Researcher: The target is a LAGLIDADG homing endonuclease domain-containing protein from Micrococcaceae.

Target sequence: MNFNEPDLMFALGVLERDGKFHRPRTAPDGRRRTVVEAILGKRDADKLAAFLGVEARANGSKYSVRVRGTNAEELLTELMPRLSESSQGFAVAAMTRGPQK

Starting minibinder: SEEEEEVARLNAEAQRQYRRLFKELAPPKGESLRSVLRRLRKALKEAKGQVKDYKRIARRHPNNPEFQELYERMKVVERMVRKKYRKYEKKAAQ

Co-folded model of the target and the binder:
Amino acid sequence: MNFNEPDLMFALGVLERDGKFHRPRTAPDGRRRTVVEAILGKRDADKLAAFLGVEARANGSKYSVRVRGTNAEELLTELMPRLSESSQGFAVAAMTRGPQK
Amino acid sequence: SEEEEEVARLNAEAQRQYRRLFKELAPPKGESLRSVLRRLRKALKEAKGQVKDYKRIARRHPNNPEFQELYERMKVVERMVRKKYRKYEKKAAQ
Repeated sequence: MNFNEPDLMFALGVLERDGKFHRPRTAPDGRRRTVVEAILGKRDADKLAAFLGVEARANGSKYSVRVRGTNAEELLTELMPRLSESSQGFAVAAMTRGPQK
Repeated sequence: SEEEEEVARLNAEAQRQYRRLFKELAPPKGESLRSVLRRLRKALKEAKGQVKDYKRIARRHPNNPEFQELYERMKVVERMVRKKYRKYEKKAAQ
């Protein structure tokens, strides 16, 4: 992915507040992948989804935006120098491969 | 215990190393492509050395998962630096 600065700063603000960075065990194909996701109001979800090249999915009264695998790792790598220290920790953990509890 | 104290020290040192390397992922505005590649190559070399060091430490403590986790996390940092370097290397070849 190739991000311009305004789009990256928008994603940063949204994901710092409402983002989750993880490696769920319950992926549909049974494989564990890095996932970046957020549950947002429609306007922010549509904007983030368009920016990331994915589709927002209805989730109750809000919308879910999710990126997986290599694309999620690329996004976190682009965000990393700007993330807060705690978010950096979550991002590293989400990208950590090997046995996890 | 002595092992717990060593892990705490290594976690703190690793965090300082992470923060330094993460700064290298955002090149200053206006930096030339050649300069970015040189800086990222140096960062990648540092990250590879740190991975090697944490691997050696983890091998000395095979029954302690905390040392293994430090090694695994440093591999993430190296992978991020390498991906960034490859991105700019590819851009330079275009």

Modeller: All structures and binding effects here are predictions from computer models, not measurements.

Researcher: Do the binder mutations F22L and E72Q push affinity up or down?

Modeller: Down, in the prediction. On the binder's first helix, F22 rests against target M80, Q88 and V92, whereas the smaller leucine reaches only M80. That lost coverage probably outweighs Q72, on the third helix, settling against target T96.

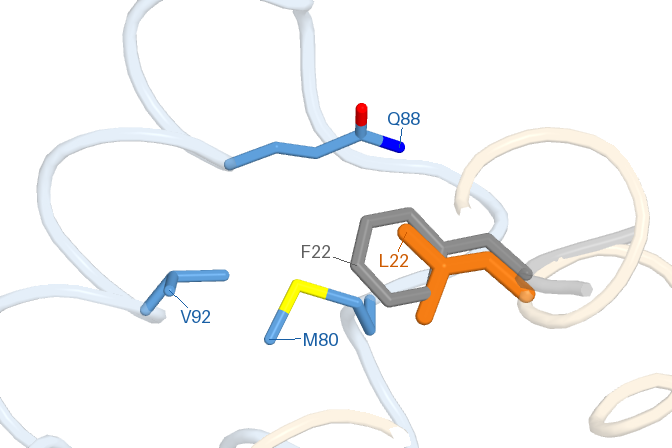
F22L beside target M80, Q88 and V92, with the old side chain gray, the new one orange and target residues blue. Dashes in these pictures mark polar contacts in a single prediction; the description keeps to bonds found in a majority of the models.

Researcher: What do E72Q and R79L do to affinity?

Modeller: They are predicted to reduce it. Position 72 only grazes the target either way. Binder R79 forms a salt bridge with target E73, hydrogen-bonds to the M95 backbone and lies along R97, despite their like charges. Leucine keeps none of this, the likelier cause.

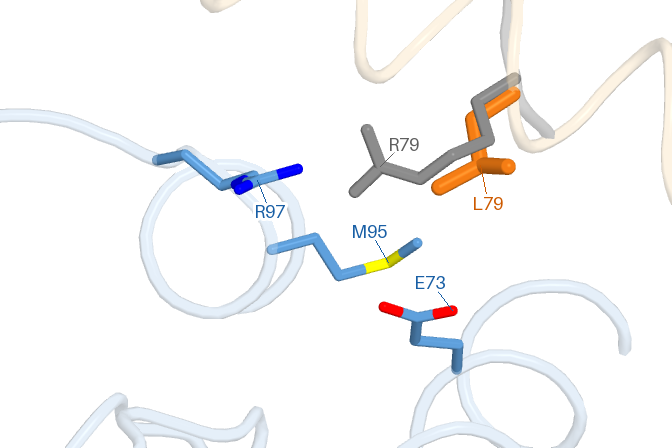
R79L with target E73, M95 and R97.

Researcher: Good or bad for binding: F22L with V76T?

Modeller: Very bad, by the model. Leucine again loses target Q88 and V92. On the third helix, threonine gains a hydrogen bond to target T96 but gives up valine's contact with V92. Perhaps losing both contacts with that hydrophobic residue is especially costly.

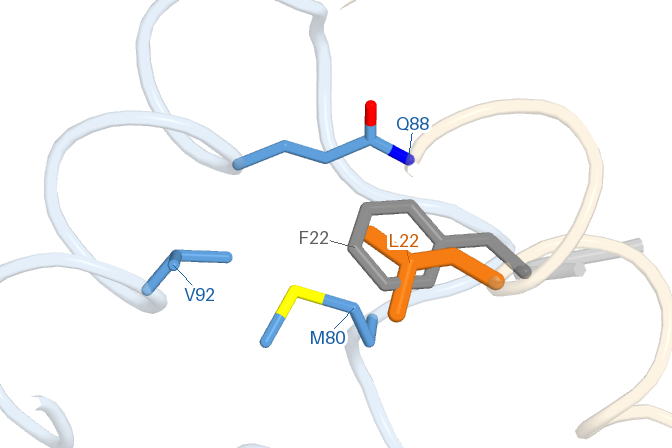
F22L against target M80, Q88 and V92.

Researcher: Which way do L21D and P28E move affinity?

Modeller: Far down, with no reliable binding arrangement predicted. Neither binder residue has a lasting target contact, so contacts don't explain it. Aspartate may destabilize the first helix, or losing proline may loosen the following loop.

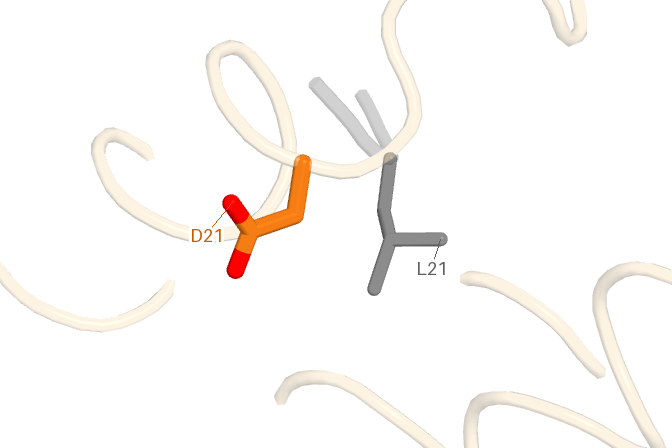
L21D overlaid on the earlier design's pose, with no target residue near enough to draw.

Researcher: What is the effect of V76T with K84M?

Modeller: Predicted affinity rises, making this the best design so far. Binder T76 now keeps valine's contacts with target V92, M95 and T96, adding hydrogen bonds to T96 and the M95 backbone. Binder M84 trades a salt bridge with target E78 for packing against T77 and E78. Binder R73 also gains target T96, and binder V77 gains V92. Either mutation could be responsible.

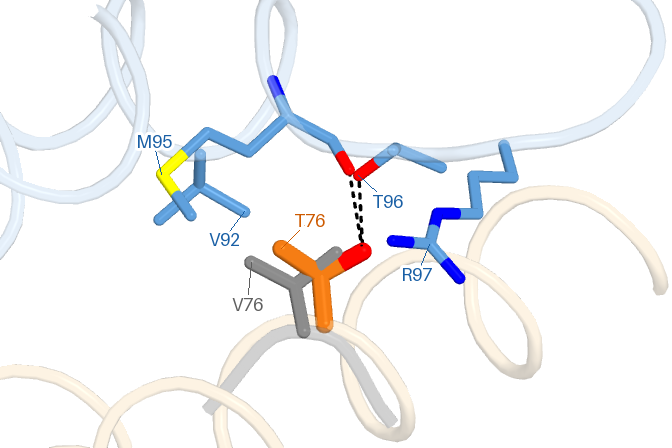
V76T among target V92, M95, T96 and R97.

Researcher: On that new background, are F22E and R79Y good or bad?

Modeller: Very bad for predicted binding, and the complex becomes uncertain. Glutamate puts a charge where phenylalanine covers target M80 and V92, while tyrosine cannot reproduce arginine's salt bridge with target E73. Both are plausible liabilities.

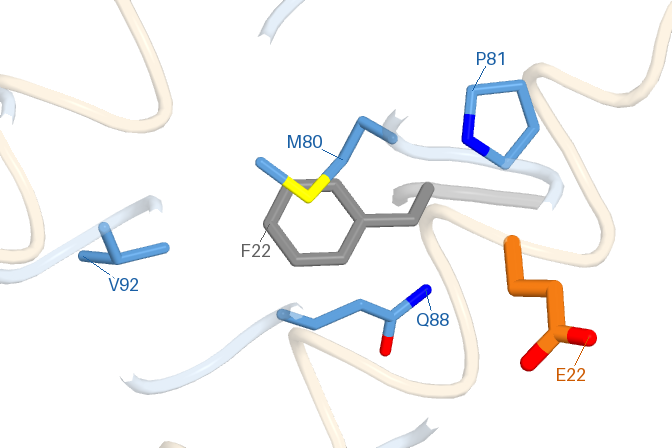
F22E overlaid on the earlier pose, near target M80, P81, Q88 and V92.

Researcher: Do P27Y and E72Q send affinity up or down?

Modeller: Sharply down, the model suggests, without a dependable placement. Binder P27 sits in the loop against target R82, and a bulky tyrosine might disturb that turn. However, E72Q has appeared only in weaker mutants, so I can't clear it.

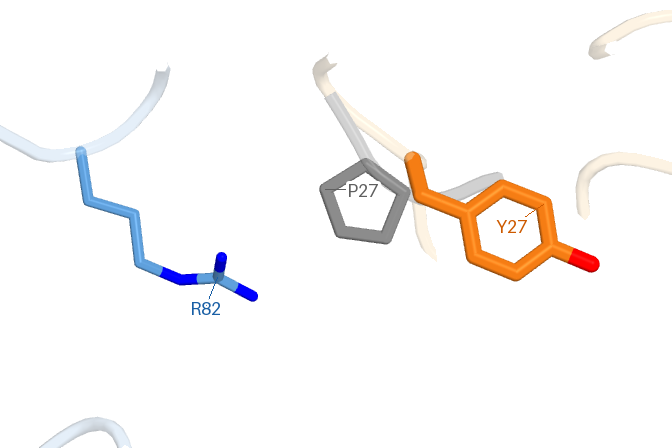
P27Y overlaid on the earlier pose, beside target R82.

Researcher: What happens to affinity with R73S and R79L?

Modeller: It is predicted to fall greatly, leaving the binder's position unresolved. Binder R73 lies across target V92 and T96, which serine is probably too short to cover. Leucine also removes the polar group through which binder R79 engages target E73 and M95.

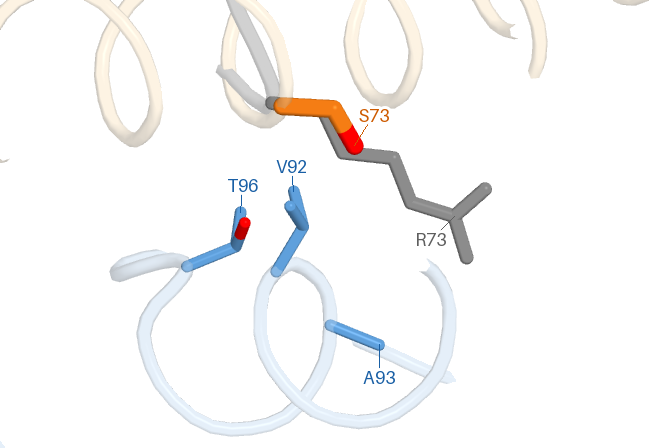
R73S overlaid on the earlier pose, near target V92, A93 and T96.

Researcher: Good or bad: T76L with M84K?

Modeller: Very bad, as modelled. Leucine touches target V92 and M95 but loses T96 and both hydrogen bonds. Lysine restores the salt bridge to target E78 at the expense of packing. Binder F22, V77 and R79 each lose a contact, though binder R19 gains target Q88. Leucine's bulk may be shifting the interface.

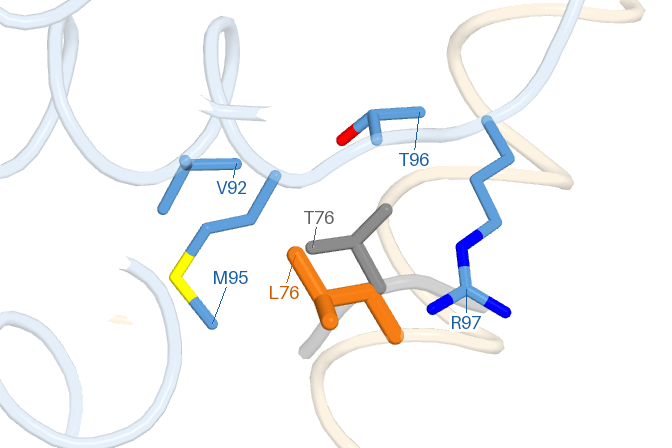
T76L with target V92, M95, T96 and R97.

Researcher: Where do F22M and P27I take affinity?

Modeller: A long way down, in the prediction. Methionine retains target M80 and Q88 but misses V92, as leucine does at position 22. Isoleucine loses proline's contact with target R82, and binder R73 slips off T96. Both rings may supply shapes these replacements cannot match.

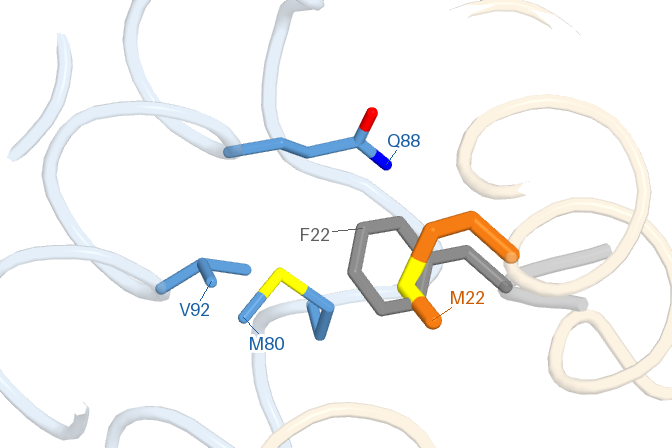
F22M beside target M80, Q88 and V92.

Researcher: How do L25W and M80Y affect affinity?

Modeller: Expected affinity drops steeply, and no convincing complex emerges. Binder L25, on the first helix, meets target M80 and P81. The binder's own M80, on the third, nestles against target T77, M80 and M95. Two large aromatics may overfill this shared patch.

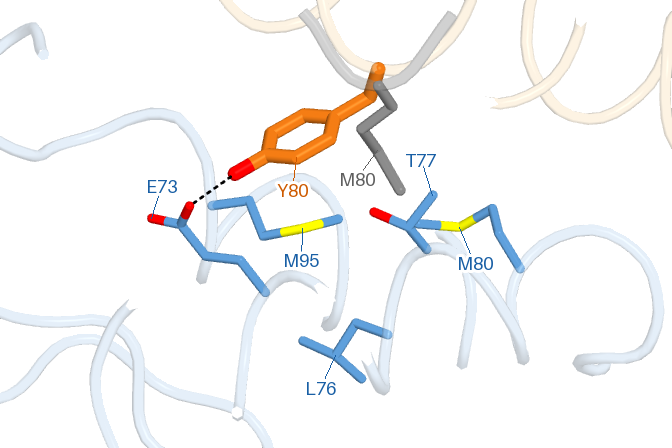
Binder M80Y overlaid on the earlier pose, among target E73, L76, T77, M80 and M95.

Researcher: Are L25F and K83R good or bad for binding?

Modeller: Neither, by prediction, so they aren't kept. Phenylalanine adds contact with target T77. Arginine preserves lysine's salt bridge to target E73 and also reaches E74 and T77. Meanwhile binder R79 loses its bridge to E73 and binder R73 loses target T96, possibly cancelling the gains.

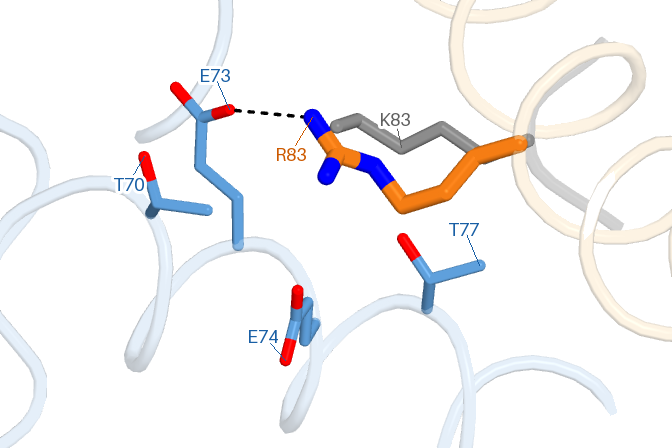
K83R with target T70, E73, E74 and T77.

Researcher: Do L25M and R73Q raise affinity or lower it?

Modeller: They raise it in the model, and this becomes the best design so far. Methionine keeps leucine's contacts with target M80 and P81. Glutamine keeps V92 but loses T96, and binder R79 loses its salt bridge to target E73. The contacts don't explain the improvement, though they suggest that bridge is dispensable.

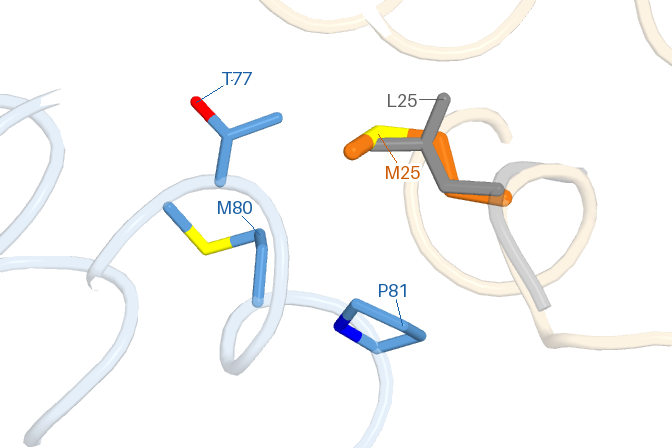
L25M beside target T77, M80 and P81.

Researcher: What do F22R and M84Q do from there?

Modeller: They greatly reduce predicted affinity. Arginine leaves target M80, Q88 and V92, instead touching P81 and hydrogen-bonding to the L83 backbone. Glutamine retains methionine's contact with target T77, so I suspect the missing phenylalanine more.

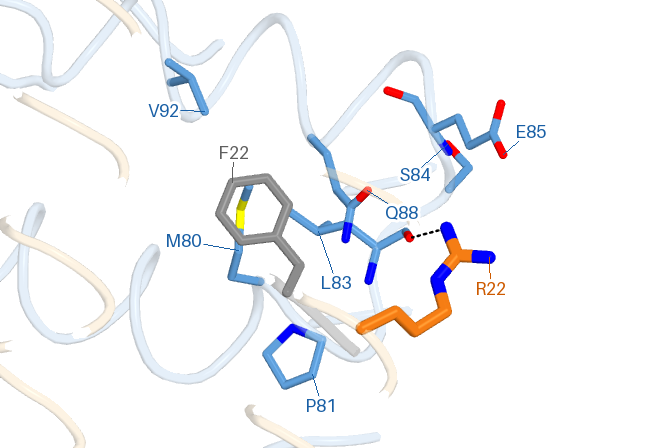
F22R among target M80, P81, L83, S84, E85, Q88 and V92.

Researcher: Good or bad: M25L with T76A?

Modeller: Neither, as computed, and the best design so far stands. Leucine touches only target P81. Alanine keeps M95 but loses T96 and its hydrogen bond, while binder M80 regains target T77. Threonine's hydroxyl therefore seems optional, and small size may matter more at 76.

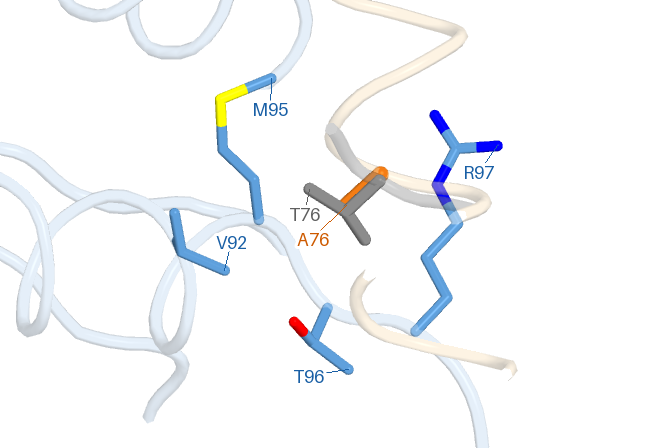
T76A with target V92, M95, T96 and R97.

Researcher: Is affinity higher or lower with E69L and K83Y?

Modeller: Higher, the model predicts, giving a new best design so far. Position 69 only brushes target T96 with either residue. Tyrosine exchanges lysine's salt bridge to target E73 for packing along E74, T77 and E78, plus a hydrogen bond to E78. Binder T76 also regains the target M95 backbone, and binder M80 meets T77. Tyrosine looks the likelier contributor, but it isn't isolated.

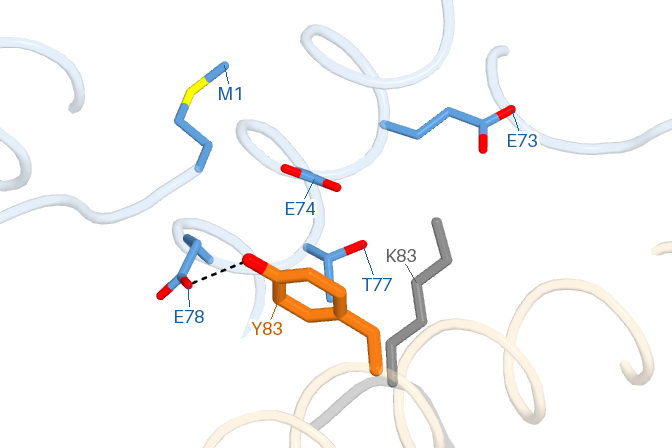
K83Y with target M1, E73, E74, T77 and E78.

Researcher: Which design is best overall?

Modeller: That one, carrying L25M, E69L, R73Q, V76T, K83Y and K84M. It is predicted to bind far better than the starting design, with a confidently modelled interface.

Final sequence: SEEEEEVARLNAEAQRQYRRLFKEMAPPKGESLRSVLRRLRKALKEAKGQVKDYKRIARRHPNNPEFQLLYEQMKTVERMVRYMYRKYEKKAAQ

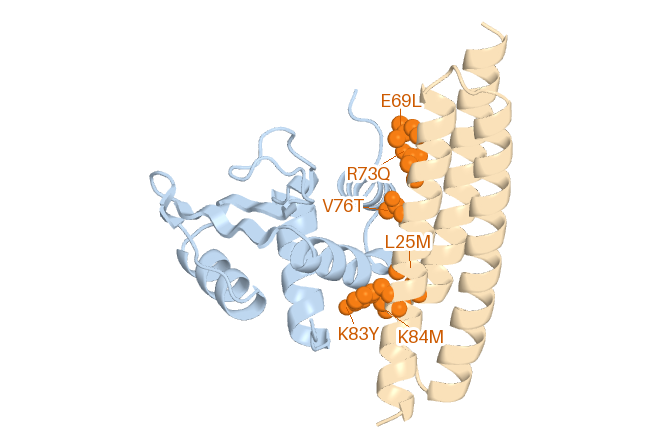
The final complex, with the target pale blue, the binder pale orange and side chains that differ from the start as orange spheres.

Researcher: What does this target want from a binder?

Modeller: The mutations come in pairs, so individual preferences are inferences. The predictions favor hydrophobic coverage of target M80, P81, V92 and M95, using phenylalanine at binder 22 and methionine at binder 25 and 80. Position 25 also appears to accept leucine or phenylalanine.

Against target M95 and T96, they favor a small residue at binder 76, such as threonine, with arginine at 79 reaching the M95 backbone and glutamine at 73 touching V92. Around target T77 and E78, they favor tyrosine at binder 83 and methionine at 84, which offer packing in place of salt bridges. Binder K87 and R19 retain bridges to target E78 and E85, though neither is varied here.

The predictions argue against replacing binder F22, R79 or the loop's P27, and against leucine at 76, serine at 73 or large aromatics at 25 and 80 together. They also disfavor making binder 21 and 28 both acidic, even though those positions have no steady hold on the target.